Engineer: The target is a ferredoxin from Aerococcaceae, with this sequence: MKFFVKTEKCIACGRCYLNYPDIFDSTDEGIAFVKETANEKDHTASRNVVYECPTRAIQMVEPDAQV

The starting minibinder is: SEQEILNQMREILYYSKEAVYRIEYTHLSQITERELKKNISRLDYQEETLNKMLKESPELKEEILSTIKKMKILRKKLKKKLKEVIANQ

Modelled complex:
């Protein structure tokens, strides 16, 4: 299970990347994104961040199946 | 439900106030141009969201307007500092 950020919903509150800096980073505009290095890990244990985002911009998704 | 929507708007307002507080307490003496631009942008995104909520929630109107006023004052301070930082490069 991995995180995905719907950037159009992000209000730049900073909560996710300030509280979970190993998983999230921010653009120069303050919009959250998932770090590339975080994509190689299972993040099920941090799933509560989905509910901690005030606009629910963060989702957990299953990795794509490899072809 | 209407109650779930109102609760979400209260949560957004709460975190917007927290973000304003964190930005307001940033030490400006050592702040970089990049950090100033980011904090101004964060205020812009959050104010846009609060303006949308103002149209949707009369229950929160006074608290939203108060928060937007603080954001505008803070943004003005940050823009003034940004001009000073750029001029001193």
């Amino acid at each position: 299970m991995k995180f995905f950020v719907k950037t159009e919903k992000c209000i730049a509150c900073g909560r996710c990347y300030l509280n979970y800096p190993d998983i999230f980073d921010s653009t120069d505009e303050g919009i959250a994104f998932v770090k590339e290095t975080a994509n190689e890990k299972d993040h099920t244990a941090s799933r509560n961040v989905v509910y901690e985002c005030p606009t629910r911009a963060i989702q957990m998704v299953e990795p794509d199946a490899q072809v | 439900s209407e109650q779930e929507i109102l609760n979400q708007m209260r949560e957004i307002l709460y975190y917007s106030k927290e973000a304003v507080y964190r930005i307001e307490y940033t030490h400006l003496s050592q702040i970089t141009e990049r950090e100033l631009k980011k904090n101004i942008s964060r205020l812009d995104y959050q104010e846009e969201t609060l303006n949308k909520m103002l149209k949707e929630s009369p229950e929160l109107k006074e608290e939203i307007l108060s928060t937007i006023k603080k954001m505008k004052i803070l943004r003005k301070k940050l823009k003034k500092k940004l001009k000073e930082v750029i001029a001193n490069q």

Analyst: All structures and binding outcomes here are computational estimates, and none has been measured.

Engineer: Would R42H leave the binder binding any differently from the starting design?

Analyst: Yes, far more weakly, by prediction. Binder R42, on helix 2, hydrogen-bonds to the backbone of target loop residues A12 and C13. Histidine may be too short to reach them, and the variant has no reliable pose. The starting design remains the reference, meaning the best so far, on which each variant is built.

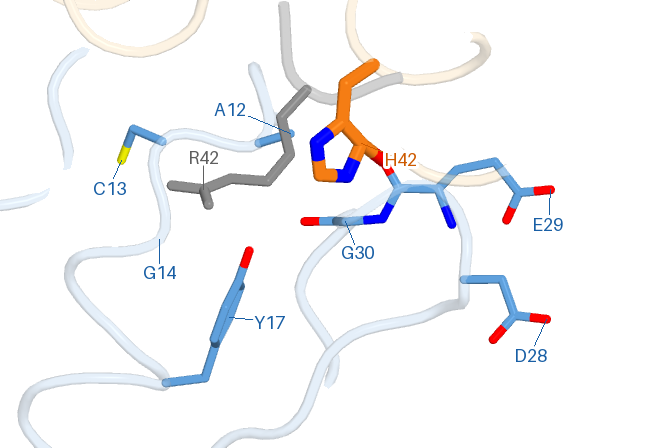
R42H near target A12 and C13, with the old side chain gray, the new one orange and target residues blue. Dashes in these pictures mark polar contacts in a single prediction; some don't hold up in repeat predictions, and the text doesn't count them.

Engineer: Estimate whether A19R improves, impairs or maintains binding.

Analyst: It is predicted to impair binding severely. Binder A19, on helix 1, only grazes target C13. With arginine the placement becomes uncertain, perhaps because there is little room for a long, charged side chain.

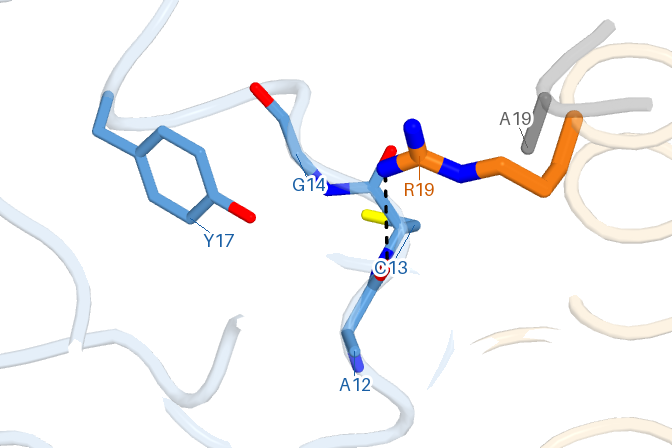
A19R beside target C13, G14 and Y17.

Engineer: Does the Q46K variant retain less affinity than the reference?

Analyst: Yes, its predicted affinity is much lower. Binder Q46, on helix 2, rests against target I11 and hydrogen-bonds to the target's A12 backbone. Lysine gives no dependable pose, and its charged tip may be a poor replacement for a neutral amide that can both donate and accept hydrogen bonds.

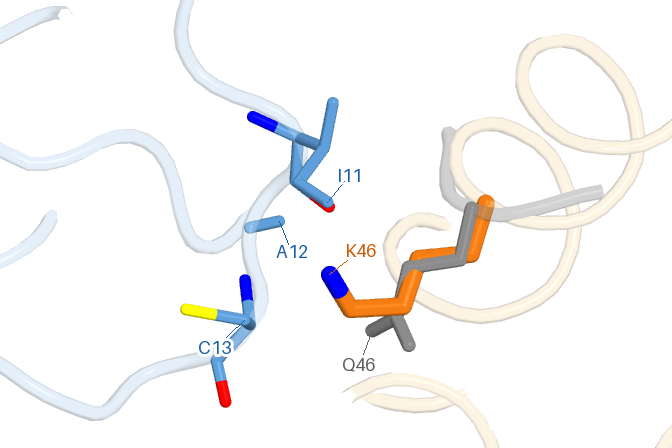
Q46K laid onto the reference pose, near target I11 and A12.

Engineer: Does R42A impair binding to the target?

Analyst: Yes, modelled binding is plainly impaired. Alanine's side chain cannot hydrogen-bond to target A12 and C13, which probably accounts for the loss. With no trustworthy pose, it is unclear why alanine costs less than histidine.

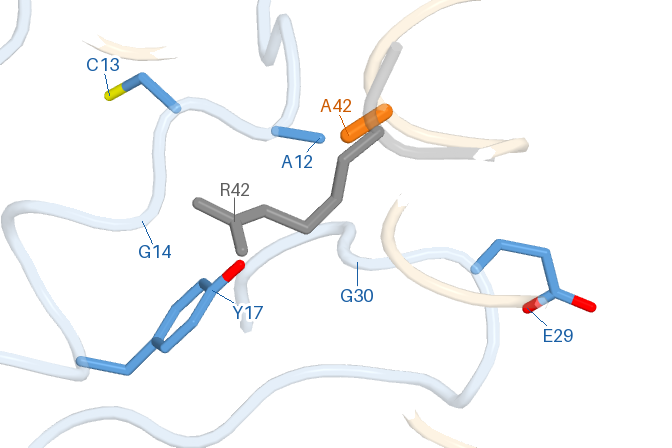
R42A beside target A12, C13 and G14.

Engineer: Does R34E push affinity up or down?

Analyst: Sharply down, in the prediction. Binder R34, on helix 2, forms a salt bridge with target loop residue D28. Glutamate would turn that attraction into repulsion, a plausible reason why no clear binding position emerges.

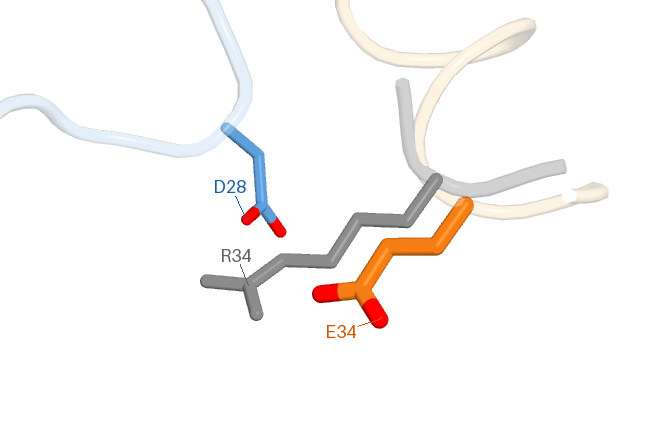
R34E and target D28.

Engineer: Does Y15E reduce the binder's affinity?

Analyst: No, predicted affinity increases. Binder Y15, on helix 1, hydrogen-bonds to target R15 and lies against it and target P54. Glutamate still touches both, adds target C13 and forms a salt bridge with the arginine. That pairing seems to outweigh binder R22 now sitting near the same positive charge. The Y15E variant becomes the reference.

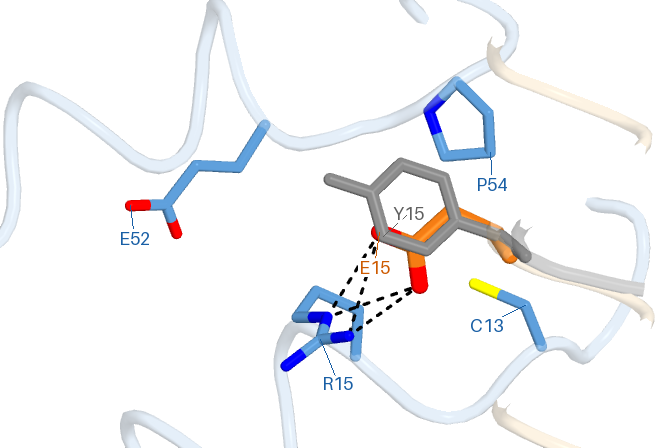
Y15E among target C13, R15 and P54.

Engineer: Would E15F bind any differently from this new reference?

Analyst: Yes, it is expected to bind more weakly. Phenylalanine touches target R15, E52 and P54 but cannot form the salt bridge. Binder E18 pairs with target R15 instead, and binder R22 hydrogen-bonds to target N19, apparently without making up the difference. Glutamate stays.

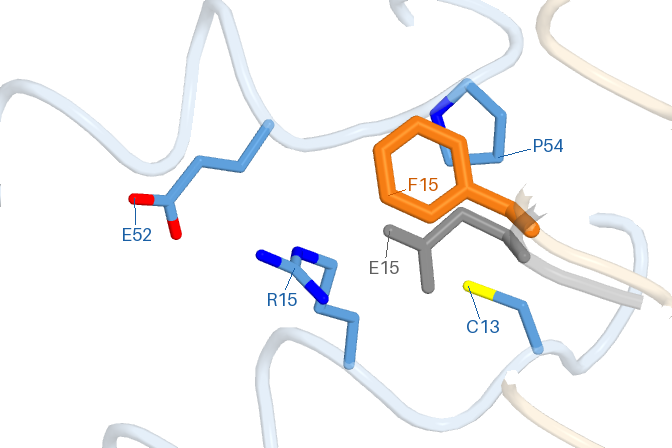
E15F among target R15, E52 and P54.

Engineer: What is your estimate for R34K: improved, impaired or maintained binding?

Analyst: Likely maintained, as the prediction is about the same. Lysine keeps the salt bridge to target D28, suggesting that positive charge matters more here than arginine's particular shape. With no clear gain, the reference keeps R34.

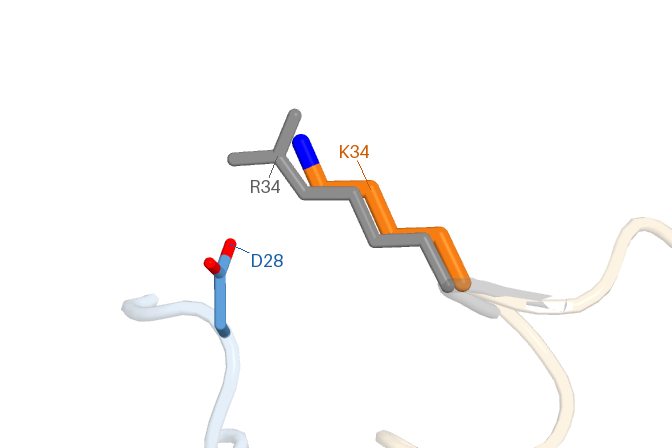
R34K and target D28.

Engineer: Does the R42F variant retain less affinity?

Analyst: Yes, far less, as computed. In the reference, R42 bonds to the backbone of target A12 and C13 and nestles against target A12 and G30. Phenylalanine offers bulk without hydrogen-bond donors, which may be why the binder cannot be placed reliably.

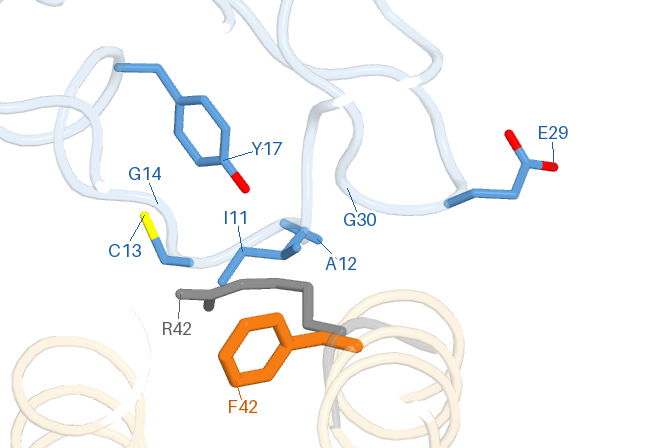
R42F laid onto the reference pose, near target A12, C13 and G30.

Engineer: Does I12E impair binding?

Analyst: Yes, predicted binding suffers badly. Binder I12, on helix 1, sits against target loop residues P54 and T55. The variant's pose is uncertain, but pressing glutamate into that spot would probably strip water from its charge without supplying a partner.

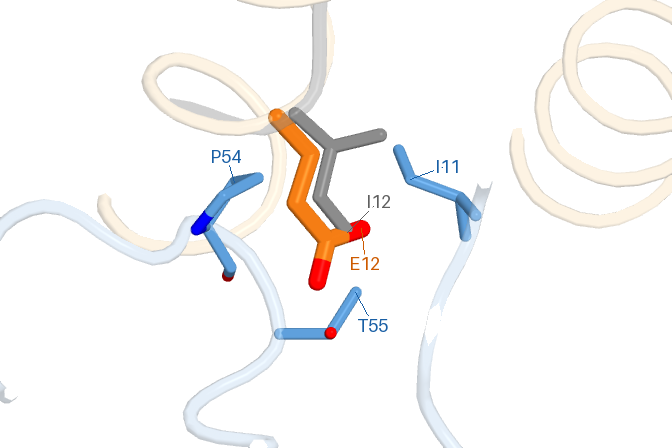
I12E laid onto the reference pose, near target P54 and T55.

Engineer: In your opinion, does Y45S move affinity up or down?

Analyst: A long way down, by prediction. Binder Y45, on helix 2, covers a nonpolar patch formed by target I11, A12 and I31. Serine keeps a hydroxyl but is presumably too small to span the patch, and no convincing complex emerges.

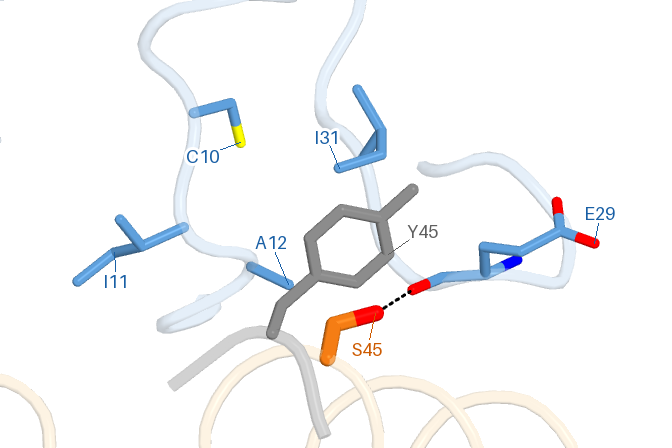
Y45S beside target I11, A12 and I31.

Engineer: Does Y45R reduce affinity?

Analyst: No, computed affinity rises. Arginine still lies against target I11, A12 and I31, and adds hydrogen bonds to the backbone of target T7 and C10. Its long chain seems to stand in for the ring while its tip finds polar partners. Although binder S41 loses its hydrogen bond to the target's E29 backbone, Y15E/Y45R becomes the reference.

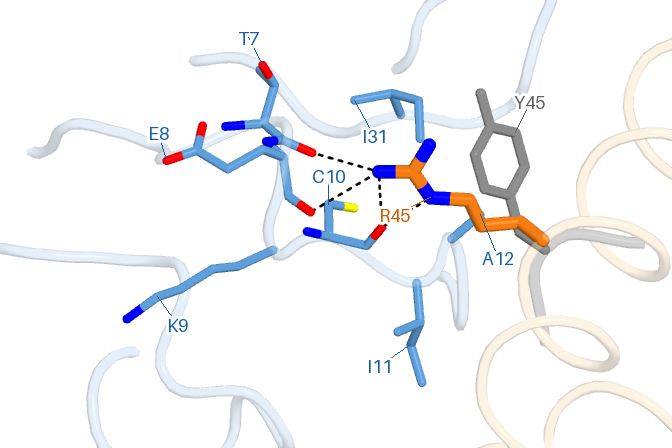
Y45R among target T7, C10, I11, A12 and I31.

Engineer: Would R42Y change how strongly the binder holds the target?

Analyst: Yes, the predicted hold is far weaker, with no settled pose. Tyrosine can hydrogen-bond, but one hydroxyl on a rigid ring probably cannot reproduce arginine's bonds to target A12 and C13.

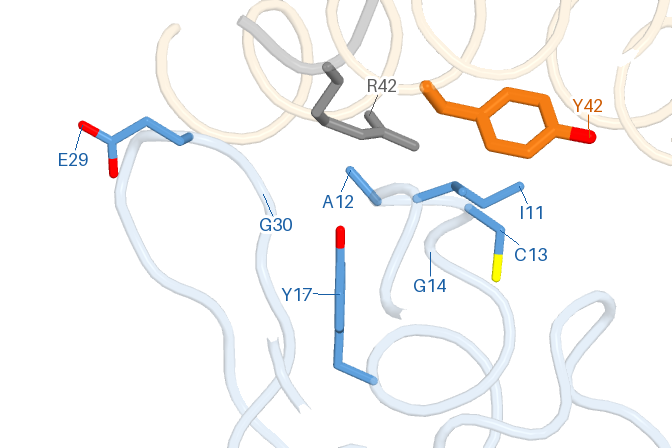
R42Y beside target A12, C13 and G30.

Engineer: Estimate whether T49L helps, harms or preserves binding.

Analyst: It is expected to harm binding greatly. Threonine and leucine both touch target I11 from helix 2, so that contact alone doesn't explain it. Elsewhere, binder R22 loses a hydrogen bond to the target's C13 backbone, and binder R45 loses contact with target A12. The larger leucine may nudge the interface out of alignment.

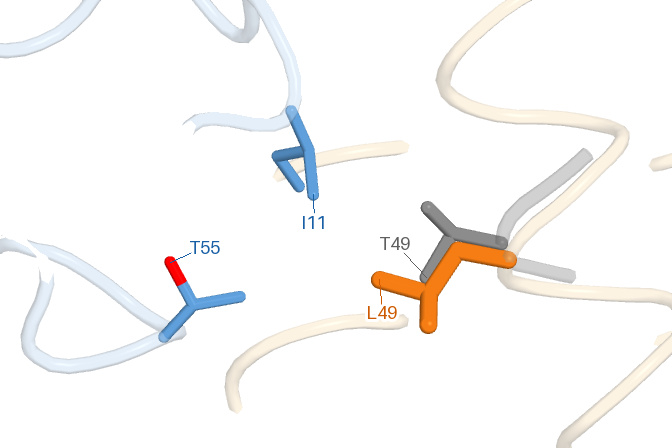
T49L near target I11 and T55.

Engineer: Does the K38F variant keep less affinity than the reference?

Analyst: Yes, much less in the model. Binder K38, on helix 2, hydrogen-bonds to target S26 and runs alongside target D28 and G30. Phenylalanine leaves the pose in doubt. It cannot make that bond, and likely suits this polar, acidic surface poorly.

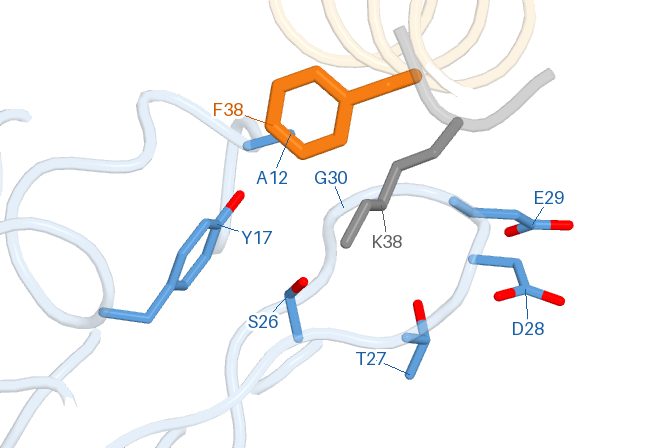
K38F among target S26, D28 and G30.

Engineer: Is binding impaired by Q46R?

Analyst: Yes, heavily, according to the prediction, and the binder's position becomes uncertain. Arginine has hydrogen-bond donors to spare, but its length or charge may not fit where glutamine meets target I11 and A12.

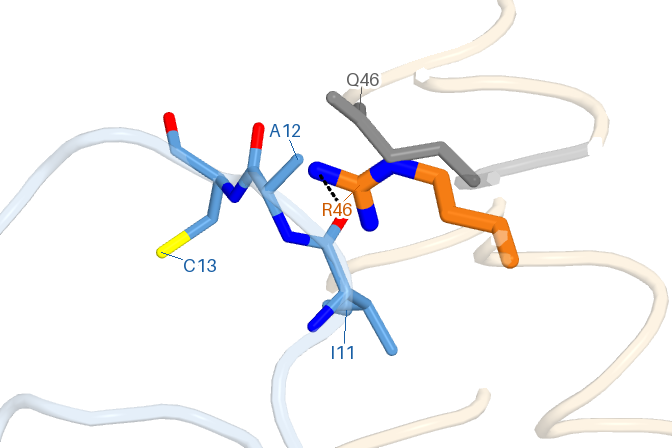
Q46R beside target I11, A12 and C13.

Engineer: Which way does Q46A push affinity?

Analyst: Predicted affinity goes steeply down, with no reliable pose. Alanine removes the amide that bonds to the target's A12 backbone. Together with lysine and arginine, this suggests that the site depends on glutamine's particular reach and neutral polarity.

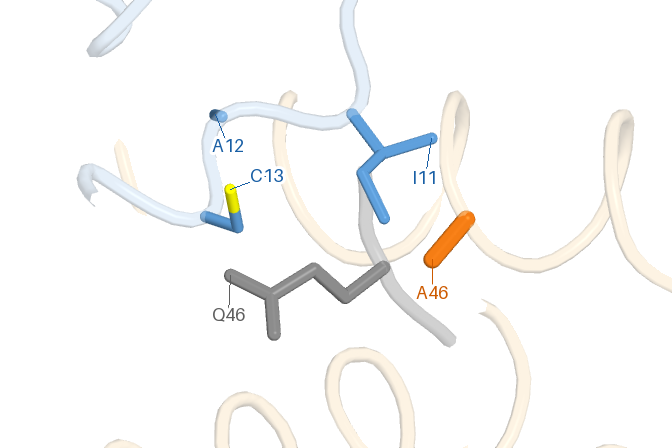
Q46A beside target I11, A12 and C13.

Engineer: Does R34E reduce affinity when made on the current reference?

Analyst: Yes, computed affinity again falls sharply. The salt bridge to target D28 disappears, the glutamate finds no lasting partner on the target, and binder Q46 loses contact with target I11. The substitutions gained so far do not appear to make this charge pair dispensable.

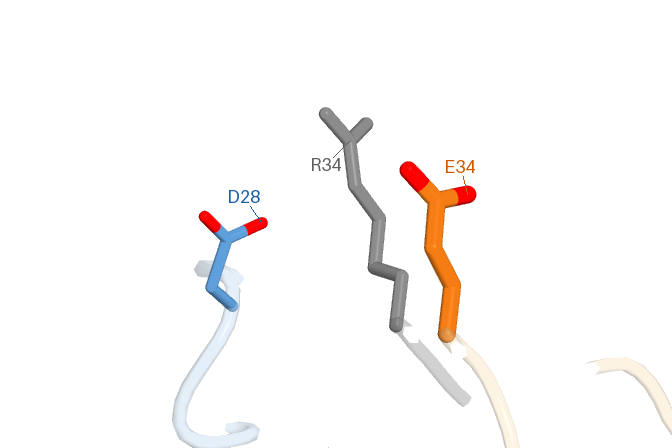
R34E shown with target D28.

Engineer: Would S16I leave binding any different from the reference?

Analyst: Yes, it is predicted to be stronger. Binder S16, on helix 1, scarcely reaches target I11, whereas isoleucine settles against it, probably burying more nonpolar surface. Binder Q46 trades its packing against target I11 for a hydrogen bond to that residue's backbone, and binder R45 loses contact with target A12. S16I is kept.

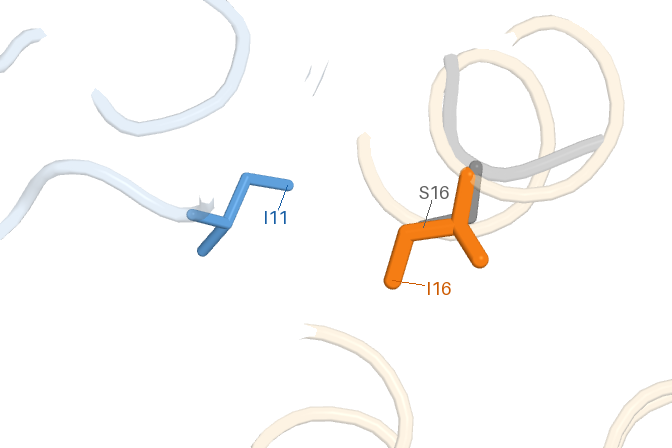
S16I and target I11.

Engineer: Which design is best overall?

Analyst: Y15E/S16I/Y45R, which is predicted to bind far better than the starting design, with a confidently modelled interface. Its sequence is: SEQEILNQMREILYEIKEAVYRIEYTHLSQITERELKKNISRLDRQEETLNKMLKESPELKEEILSTIKKMKILRKKLKKKLKEVIANQ

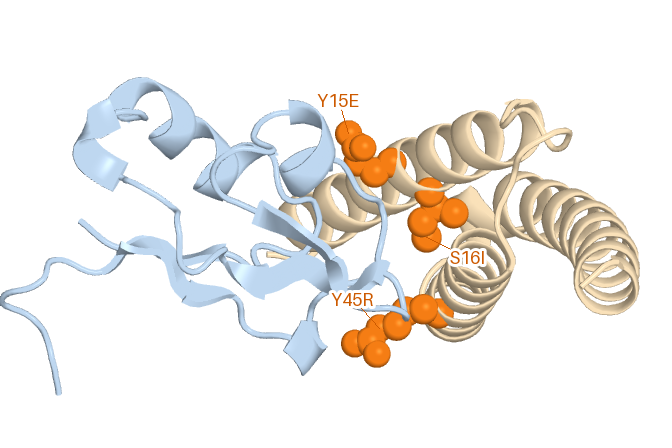
The final complex, with the target pale blue, the binder pale orange and the Y15E/S16I/Y45R side chains as orange spheres.

Engineer: What does this target want from a binder?

Analyst: The predictions favor side chains that hydrogen-bond to the target's backbone, especially the loop from C10 to C13. Binder R42, R45 and Q46 do this from helix 2, joined by R22 from helix 1. They also favor nonpolar contact nearby, with binder I16 against target I11, binder I12 against target P54 and T55, and a side chain at binder position 45 long enough to cover target I11 and I31.

Around that center, they favor complementary polar groups: glutamate at binder position 15 for target R15, arginine or lysine at 34 for target D28, and lysine at 38 for target S26. Binder E11 also pairs with target R56, though no variant tests it.

They argue against replacing binder R42 or Q46, putting an acid at binder position 12 or 34, or placing phenylalanine at 15 or 38. Size appears to matter site by site: the binder gains from a larger residue at 16, but serine at 45, arginine at 19 and leucine at 49 are all predicted to weaken binding greatly.